# Side-chain substitutions in a minibinder against a penicillin acylase family protein

The starting design was a 63-residue minibinder that laid a strand and a helix against its target, a penicillin acylase family protein from an unclassified Pseudomonas. All structures and binding effects here were computed, not measured, and may be mistaken.

Target sequence: MHSFSIQSAAWAACCLLAGTAYAADPAPVAQLSWTSLGVPHIQASDDHGLGEGIGYAYARDNLCLLEDEVLTASGERARYLGRAGTSSSGLDNLTSDIFFQWLNGPEAVQAFWRAQPPAMQQRIAGYVAGVNRYLAQTPTAQQPEQCRNGGWLRPLANDDVIRLVRRMLA

Starting design: KKKKASIRFNTASSFSGLSEAERRAINRRKLLAFFFHDDDDDELDLLTPEEIAAEIAASLTLR

Predicted complex (target, then binder):
Amino acid sequence: MHSFSIQSAAWAACCLLAGTAYAADPAPVAQLSWTSLGVPHIQASDDHGLGEGIGYAYARDNLCLLEDEVLTASGERARYLGRAGTSSSGLDNLTSDIFFQWLNGPEAVQAFWRAQPPAMQQRIAGYVAGVNRYLAQTPTAQQPEQCRNGGWLRPLANDDVIRLVRRMLA
Amino acid sequence: KKKKASIRFNTASSFSGLSEAERRAINRRKLLAFFFHDDDDDELDLLTPEEIAAEIAASLTLR
């Protein structure tokens, strides 16, 4: 089983200011381990940490798919992939973009976010942080060939996940 | 506030034999289940029955 721990930057900075304290590594934000089949097990003490683990593992295994779905949900497919290409749903990119720009207008996205319980907001914020940590830690040369040079991979914001969720529920 | 929680969530397709479309659909449902799950749960298992069977089989053959 492979293990990996996500550490808080705030914890690292605090430890440095206190000097080299004898052994006090901060508790990890999340603990990830993978089975021999590559199934991640994520442990954390709160919803944000669970989100960070899931987001990191999902991005590691599915980066191109994830970022492609971000473009779809934001209605930006034609901009980056051409109007005649198709989405995973089989629609041409222009038709897909018209629908998702209507579905995921800024007011609808913000209203949906504000309606969610704090625990769900924390899971989403964690998921964003986990995906973005993978992107920050993974050089372009190590990213999947299918999308690494396309120019459309980007860090996520909470609104991106809201648009993804709204697409999944549509 | 819960002290520990754990999740199993298959993000890889290497053992499933599923098409890309099927994997996308399963992963979407799993992500929704994660985002909307009940705060009372200490453990959340987001494996399909097929994935559970594969994990059990791998555990037995490795031992």

The binder's first strand paired with a target strand through backbone hydrogen bonds. Its first helix set L31, L32, F34, F35 and F36 against a largely hydrophobic surface of the target's helices, while R24 and R28 formed salt bridges with target E69. In the binder's C-terminal strand, A58 rested on target L37.

Each candidate was built from the best design so far. Residues belong to the binder unless identified as the target's.

## Candidate 1: E20M and E55D

E20, in the first helix, grazed target L65, and loop residue E55 brushed target T35, L37 and V39. Incorporating E20M and E55D was predicted to leave affinity about the same, so the starting design stayed. D55 settled against target V39, but M20 remained peripheral, probably burying too little surface to matter.

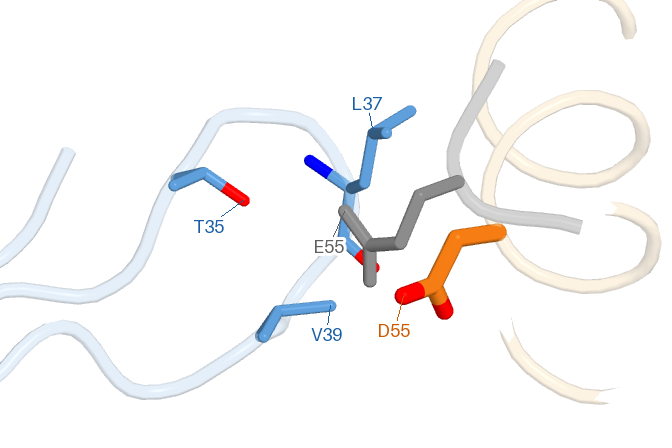
E55D beside target T35, L37 and V39, with the old side chain gray, the new one orange and target residues blue. Only one of the repeated predictions is pictured each time, with dashes for its possible hydrogen bonds; some don't hold up in repeat predictions, and the text doesn't count them.

## Candidate 2: K3R, A5K and I7F

In the first strand, K3 skimmed target A44 and S45, while A5 and I7 lay against target L50. With K3R, A5K and I7F in place, modelled binding roughly matched the starting design's, and none was kept. F7 reached target I54. K5 formed a salt bridge with target D47 but also approached target R123, so attraction and repulsion may have cancelled.

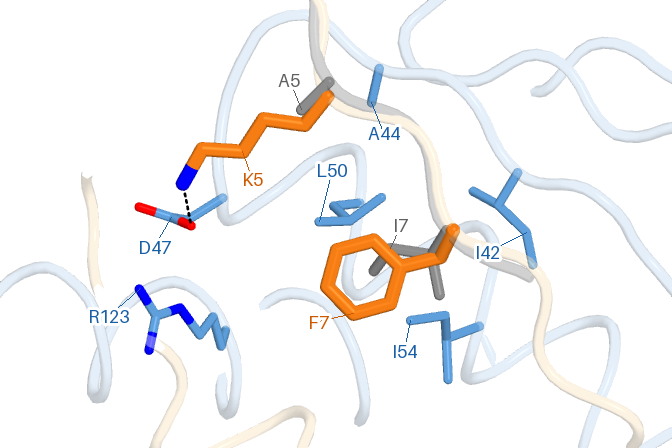
A5K and I7F with target I42, A44, D47, L50, I54 and R123.

## Candidate 3: F36G, D38P and D39P

F36 ended the first helix against target M120 and V165. In the following loop, D38 grazed target R123 and D39 formed a salt bridge with it. After F36G, D38P and D39P, the binder showed a large predicted loss in affinity and was set aside. It could not be placed reliably on the target. Glycine may have removed a hydrophobic anchor and loosened the helix, although its effect could not be separated from that of the prolines.

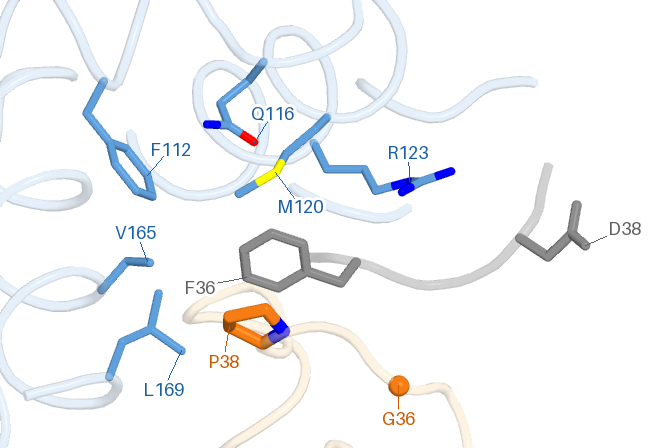
F36G and D38P laid onto the earlier pose, near target M120, R123, V165 and L169.

## Candidate 4: A12S and E55K

Loop residue A12 had no lasting target contact, and E55 only skirted target T35, L37 and V39. Incorporating A12S and E55K hardly altered computed affinity, and neither was retained. Neither new side chain held on to the target. In the first strand, K3 gained backbone pairing as A5 and I7 lost it, perhaps an even trade.

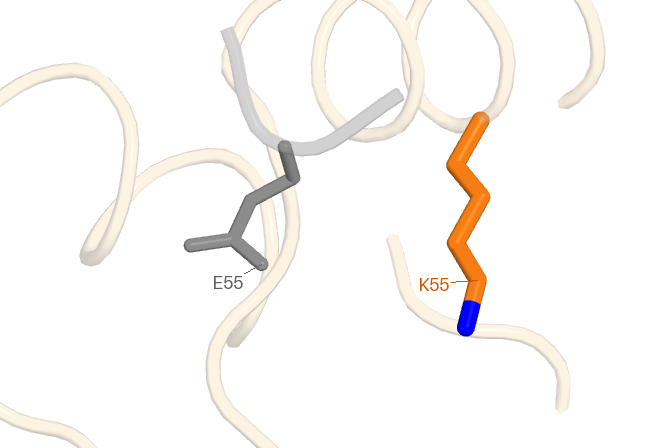
E55K, with the old binder laid onto the new pose.

## Candidate 5: S14G and N27D

Loop residue S14 brushed target L37, and N27, in the first helix, leaned on target Y58. With S14G and N27D in place, the target was predicted to be engaged about as well as by the starting design, which remained the best. D27 added a hydrogen bond to target Y58, possibly offset by the cost of stripping water from a carboxylate. G14 made no persistent contact.

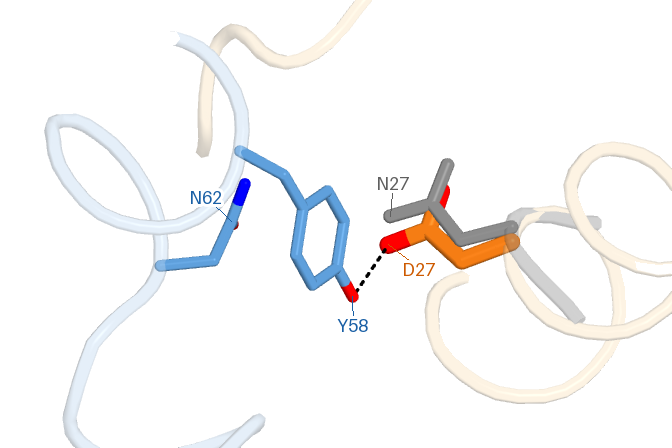
N27D with target Y58 and N62.

## Candidate 6: T11S and A58E

Loop residue T11 touched target Y58 and hydrogen-bonded to target D61, while A58 sat on target L37. After T11S and A58E, the binder showed a predicted gain in affinity and became the best design so far.

S11 preserved the threonine's contacts and added hydrogen bonds to the backbone of target A57 and, through its own backbone, to target N62. The backbone of A12 also bonded to target D61, whereas E58 only grazed target L37. The smaller serine may have let the loop nestle into this polar patch, but neither substitution was tested alone.

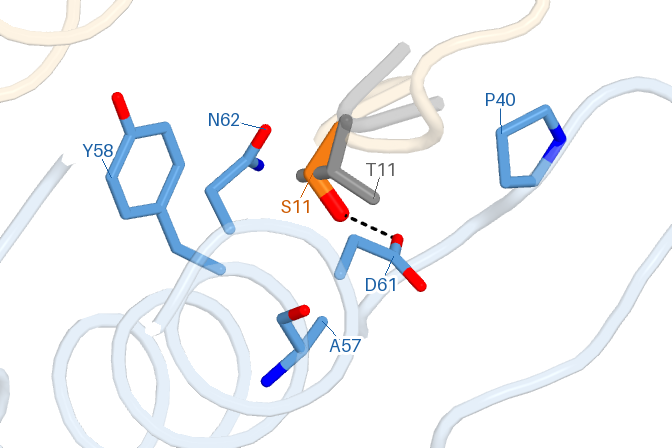
T11S among target P40, A57, Y58, D61 and N62.

## Candidate 7: N10P and L60V

Loop residue N10 now rested on target P40, and L60, in the C-terminal strand, had no stable partner. Incorporating N10P and L60V was predicted to boost affinity greatly, and both were carried forward.

The binder shifted on the target. V60 made backbone hydrogen bonds with target Q31 and L32 and lay against target W34, while the backbone of P10 bonded to target N62. K3 paired with target A44, and I7 gave up its pairing with target I42. Valine, being β-branched, favors an extended strand, and proline stiffens a loop, so either could have stabilized this arrangement.

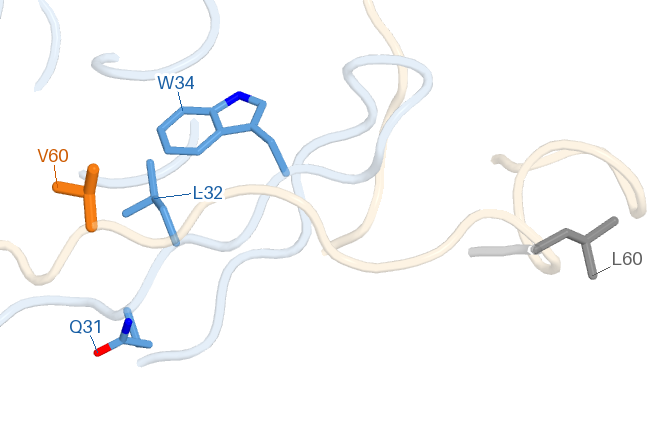
L60V with target Q31, L32 and W34, the old binder laid onto the new pose.

## Candidate 8: F34I and R63H

F34, in the first helix, fitted among target L50, G51, I54 and R123, and the backbone of terminal R63 bonded to target R133. With F34I and R63H in place, modelled binding was far weaker than for the best design so far, and both were dropped. H63 kept the backbone bond, but I34 reached only target I54. Isoleucine probably could not cover the surface that the flat ring had spanned.

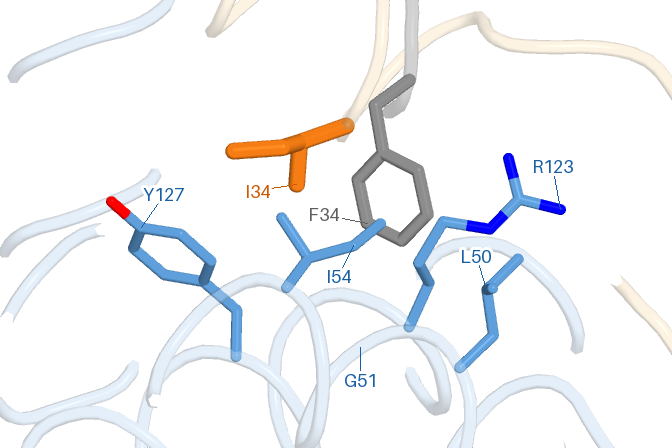
F34I among target L50, G51, I54, R123 and Y127.

## Candidate 9: D39P, I52T and A57K

D39 lay on target A119, near the like charge of target D47. I52, in the second helix, had no regular contact, and A57, in the C-terminal strand, paired with the backbone of target W34. After D39P, I52T and A57K, computed affinity rose, making this the best design so far.

P39 still touched target A119, T52 remained free, and K57 kept the pairing while reaching target T35 and S36. Relief of charge repulsion and the longer side chain at position 57 were both plausible contributors.

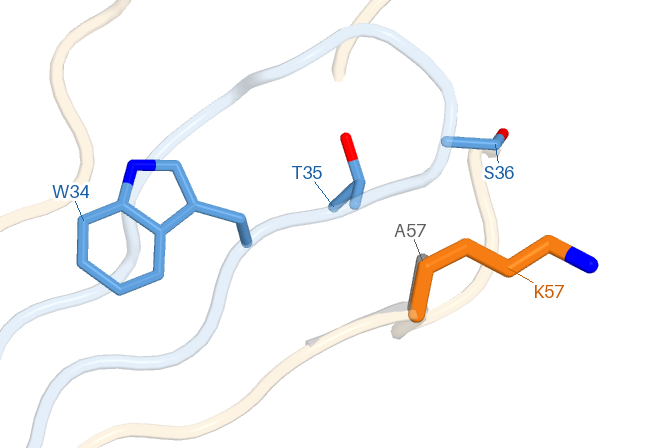
A57K alongside target W34, T35 and S36.

## Candidate 10: K57E and S59T

K57 ran along target W34, T35 and S36, and its strand neighbor S59 hydrogen-bonded to target S33. Incorporating K57E and S59T left expected affinity much as it was, and neither was adopted. E57 reproduced the lysine's contacts, suggesting that charge mattered little there. T59 exchanged the hydrogen bond for contact with target Q31.

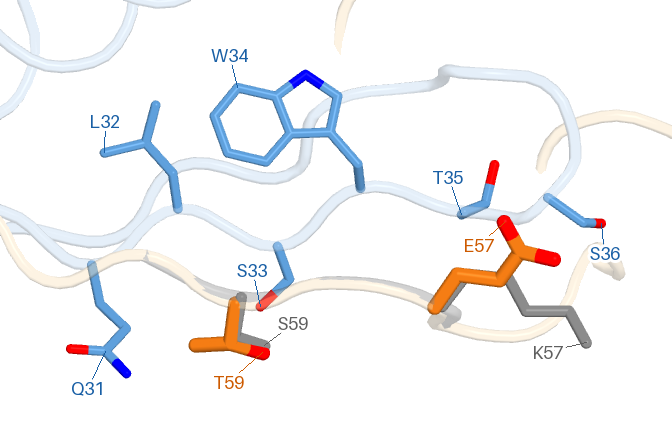
K57E and S59T along target Q31 through S36.

## Candidate 11: K57L and S59W

K57 again began paired with target W34, and S59 bonded to target S33. With K57L and S59W in place, predicted engagement was far poorer, and the candidate was discarded. Neither new residue maintained contact, and the first strand lost some packing too. Tryptophan may have been too bulky for the paired strands, though leucine could have contributed.

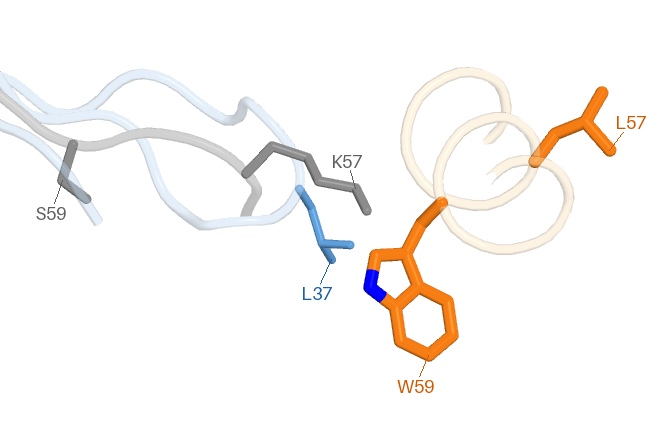
K57L and S59W with target L37, the old binder laid onto the new pose.

## Candidate 12: A5W, S59F and V60F

A5 paired with target I42 and nestled against target L50 and I54, while S59 and V60 held the target strand from Q31 to W34. After A5W, S59F and V60F, the binder showed a steep loss in predicted affinity, so none was kept. W5 retained its pairing but traded target I54 for target R123. Both phenylalanines lacked steady contact, again suggesting that large rings disturbed the C-terminal strand.

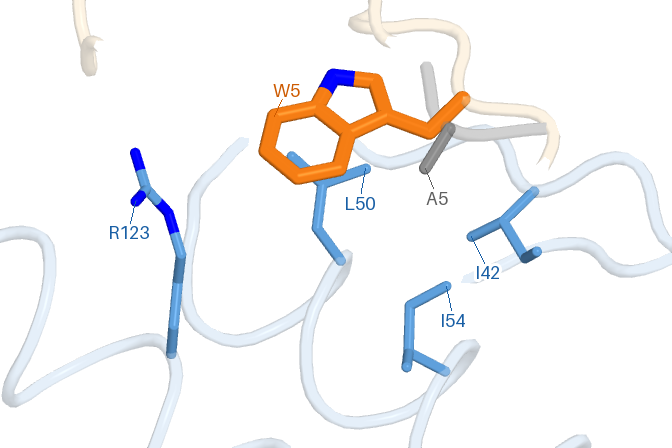
A5W with target I42, L50, I54 and R123.

## Candidate 13: K4I and F9L

K4, in the first strand, touched target Q43, and loop residue F9 spanned target I54 and Y58. Incorporating K4I and F9L was predicted to reduce affinity sharply, and both were rejected. I4 only skimmed target I42 and Q43. L9 held target Y58 but lost target I54, as did A5. Leucine may have underfilled this hydrophobic site, although its effect was not isolated.

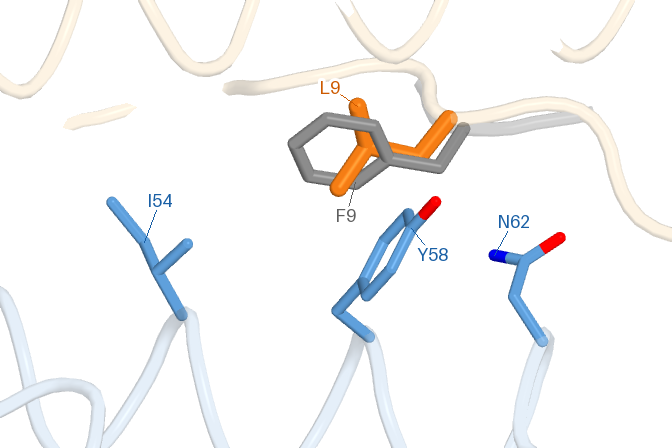
F9L with target I54, Y58 and N62.

## Candidate 14: K4M, I7P and R28K

K4 lay against target Q43, I7 against target I54, and helix residue R28 against target M168. With K4M, I7P and R28K in place, computed binding was much weaker, and the best design so far stood. K28 preserved its contact, but P7 had no lasting one, and M4 paired with target A44 and took over target D46 and D47 from K3. Proline lacks a backbone amide hydrogen and suits strands poorly, so it may have encouraged this slip.

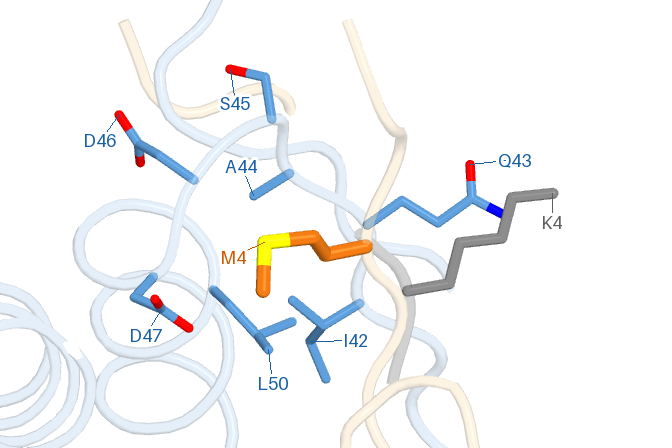
K4M beside target Q43, A44, D46, D47 and L50.

## Candidate 15: F34Q and E51L

F34 occupied its site among target L50, G51, I54 and R123, and E51, in the second helix, touched target V39. After F34Q and E51L, predicted affinity fell far below that of the best design so far, and neither was retained. L51 moved to target T35 and H41. Q34, like the earlier isoleucine, kept only target I54, strengthening the inference that this site favored an aromatic ring.

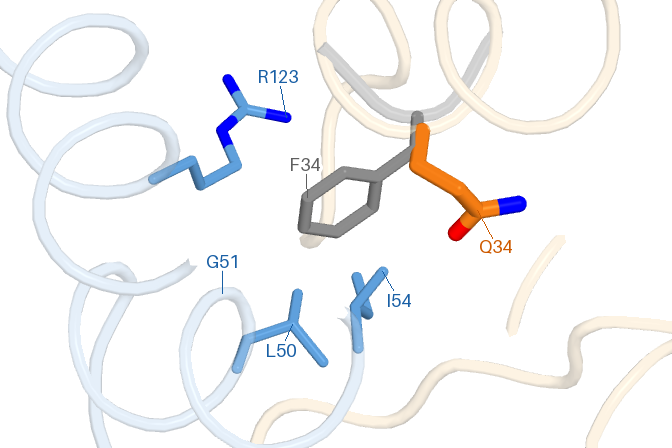
F34Q among target L50, G51, I54 and R123.

## Candidate 16: P10M and V60A

The backbone of P10 bonded to target N62, and V60 engaged target Q31, L32 and W34. Incorporating P10M and V60A was predicted to lower affinity greatly, and the pair was dropped. M10 kept its bond, but A60 lost steady contact. Alanine offers less hydrophobic surface and weaker strand preference than valine, which may have released the strand. A more flexible loop could also have contributed.

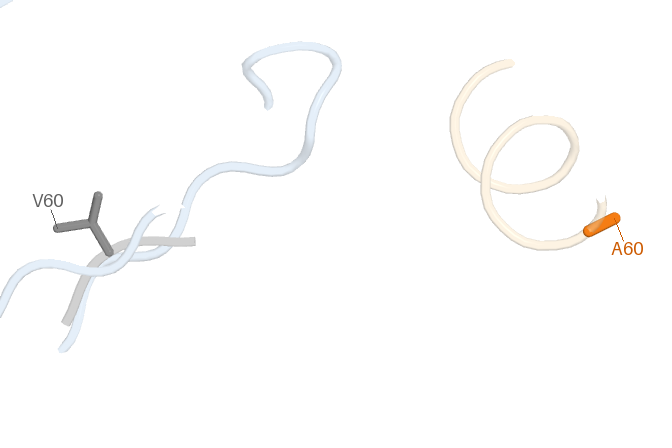
V60A, with the old binder laid onto the new pose.

## The resulting design

Candidate 9 was the best overall, with predicted binding far better than the starting design's. It carried N10P, T11S, D39P, I52T, A57K, A58E and L60V, and its interface was modelled with confidence.

Final design: KKKKASIRFPSASSFSGLSEAERRAINRRKLLAFFFHDPDDDELDLLTPEETAAEIKESVTLR

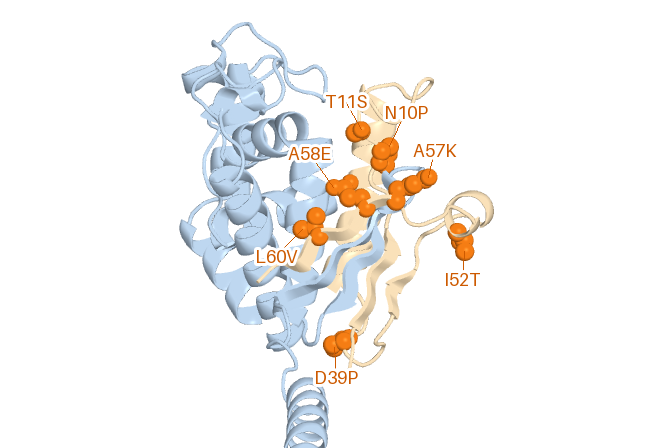
The final complex, with the target pale blue, the binder pale orange and side chains that differ from the start as orange spheres.

## What this target wants from a binder

The predictions favored a hydrophobic helix supported by two paired strands. Phenylalanine was preferred at binder positions 9, 34 and 36, covering target I54 and Y58, target L50 and R123, and target M120 and V165, respectively. L31, L32 and F35 completed that surface, and R24 formed salt bridges with target D68 and E69, although these residues were never varied.

Along target Q31 to S36, the predictions favored valine at binder position 60, a small hydroxyl side chain at 59, and a long polar one of either charge at 57. In the loops they favored P10 and S11 beside target D61 and N62, and uncharged P39 in place of an aspartate near target D47.

Because substitutions came in groups, each preference remains an inference. With that limit, the predictions argued against removing the interface phenylalanines, putting proline in the first strand, placing large rings at positions 59 and 60, or shrinking V60 to alanine.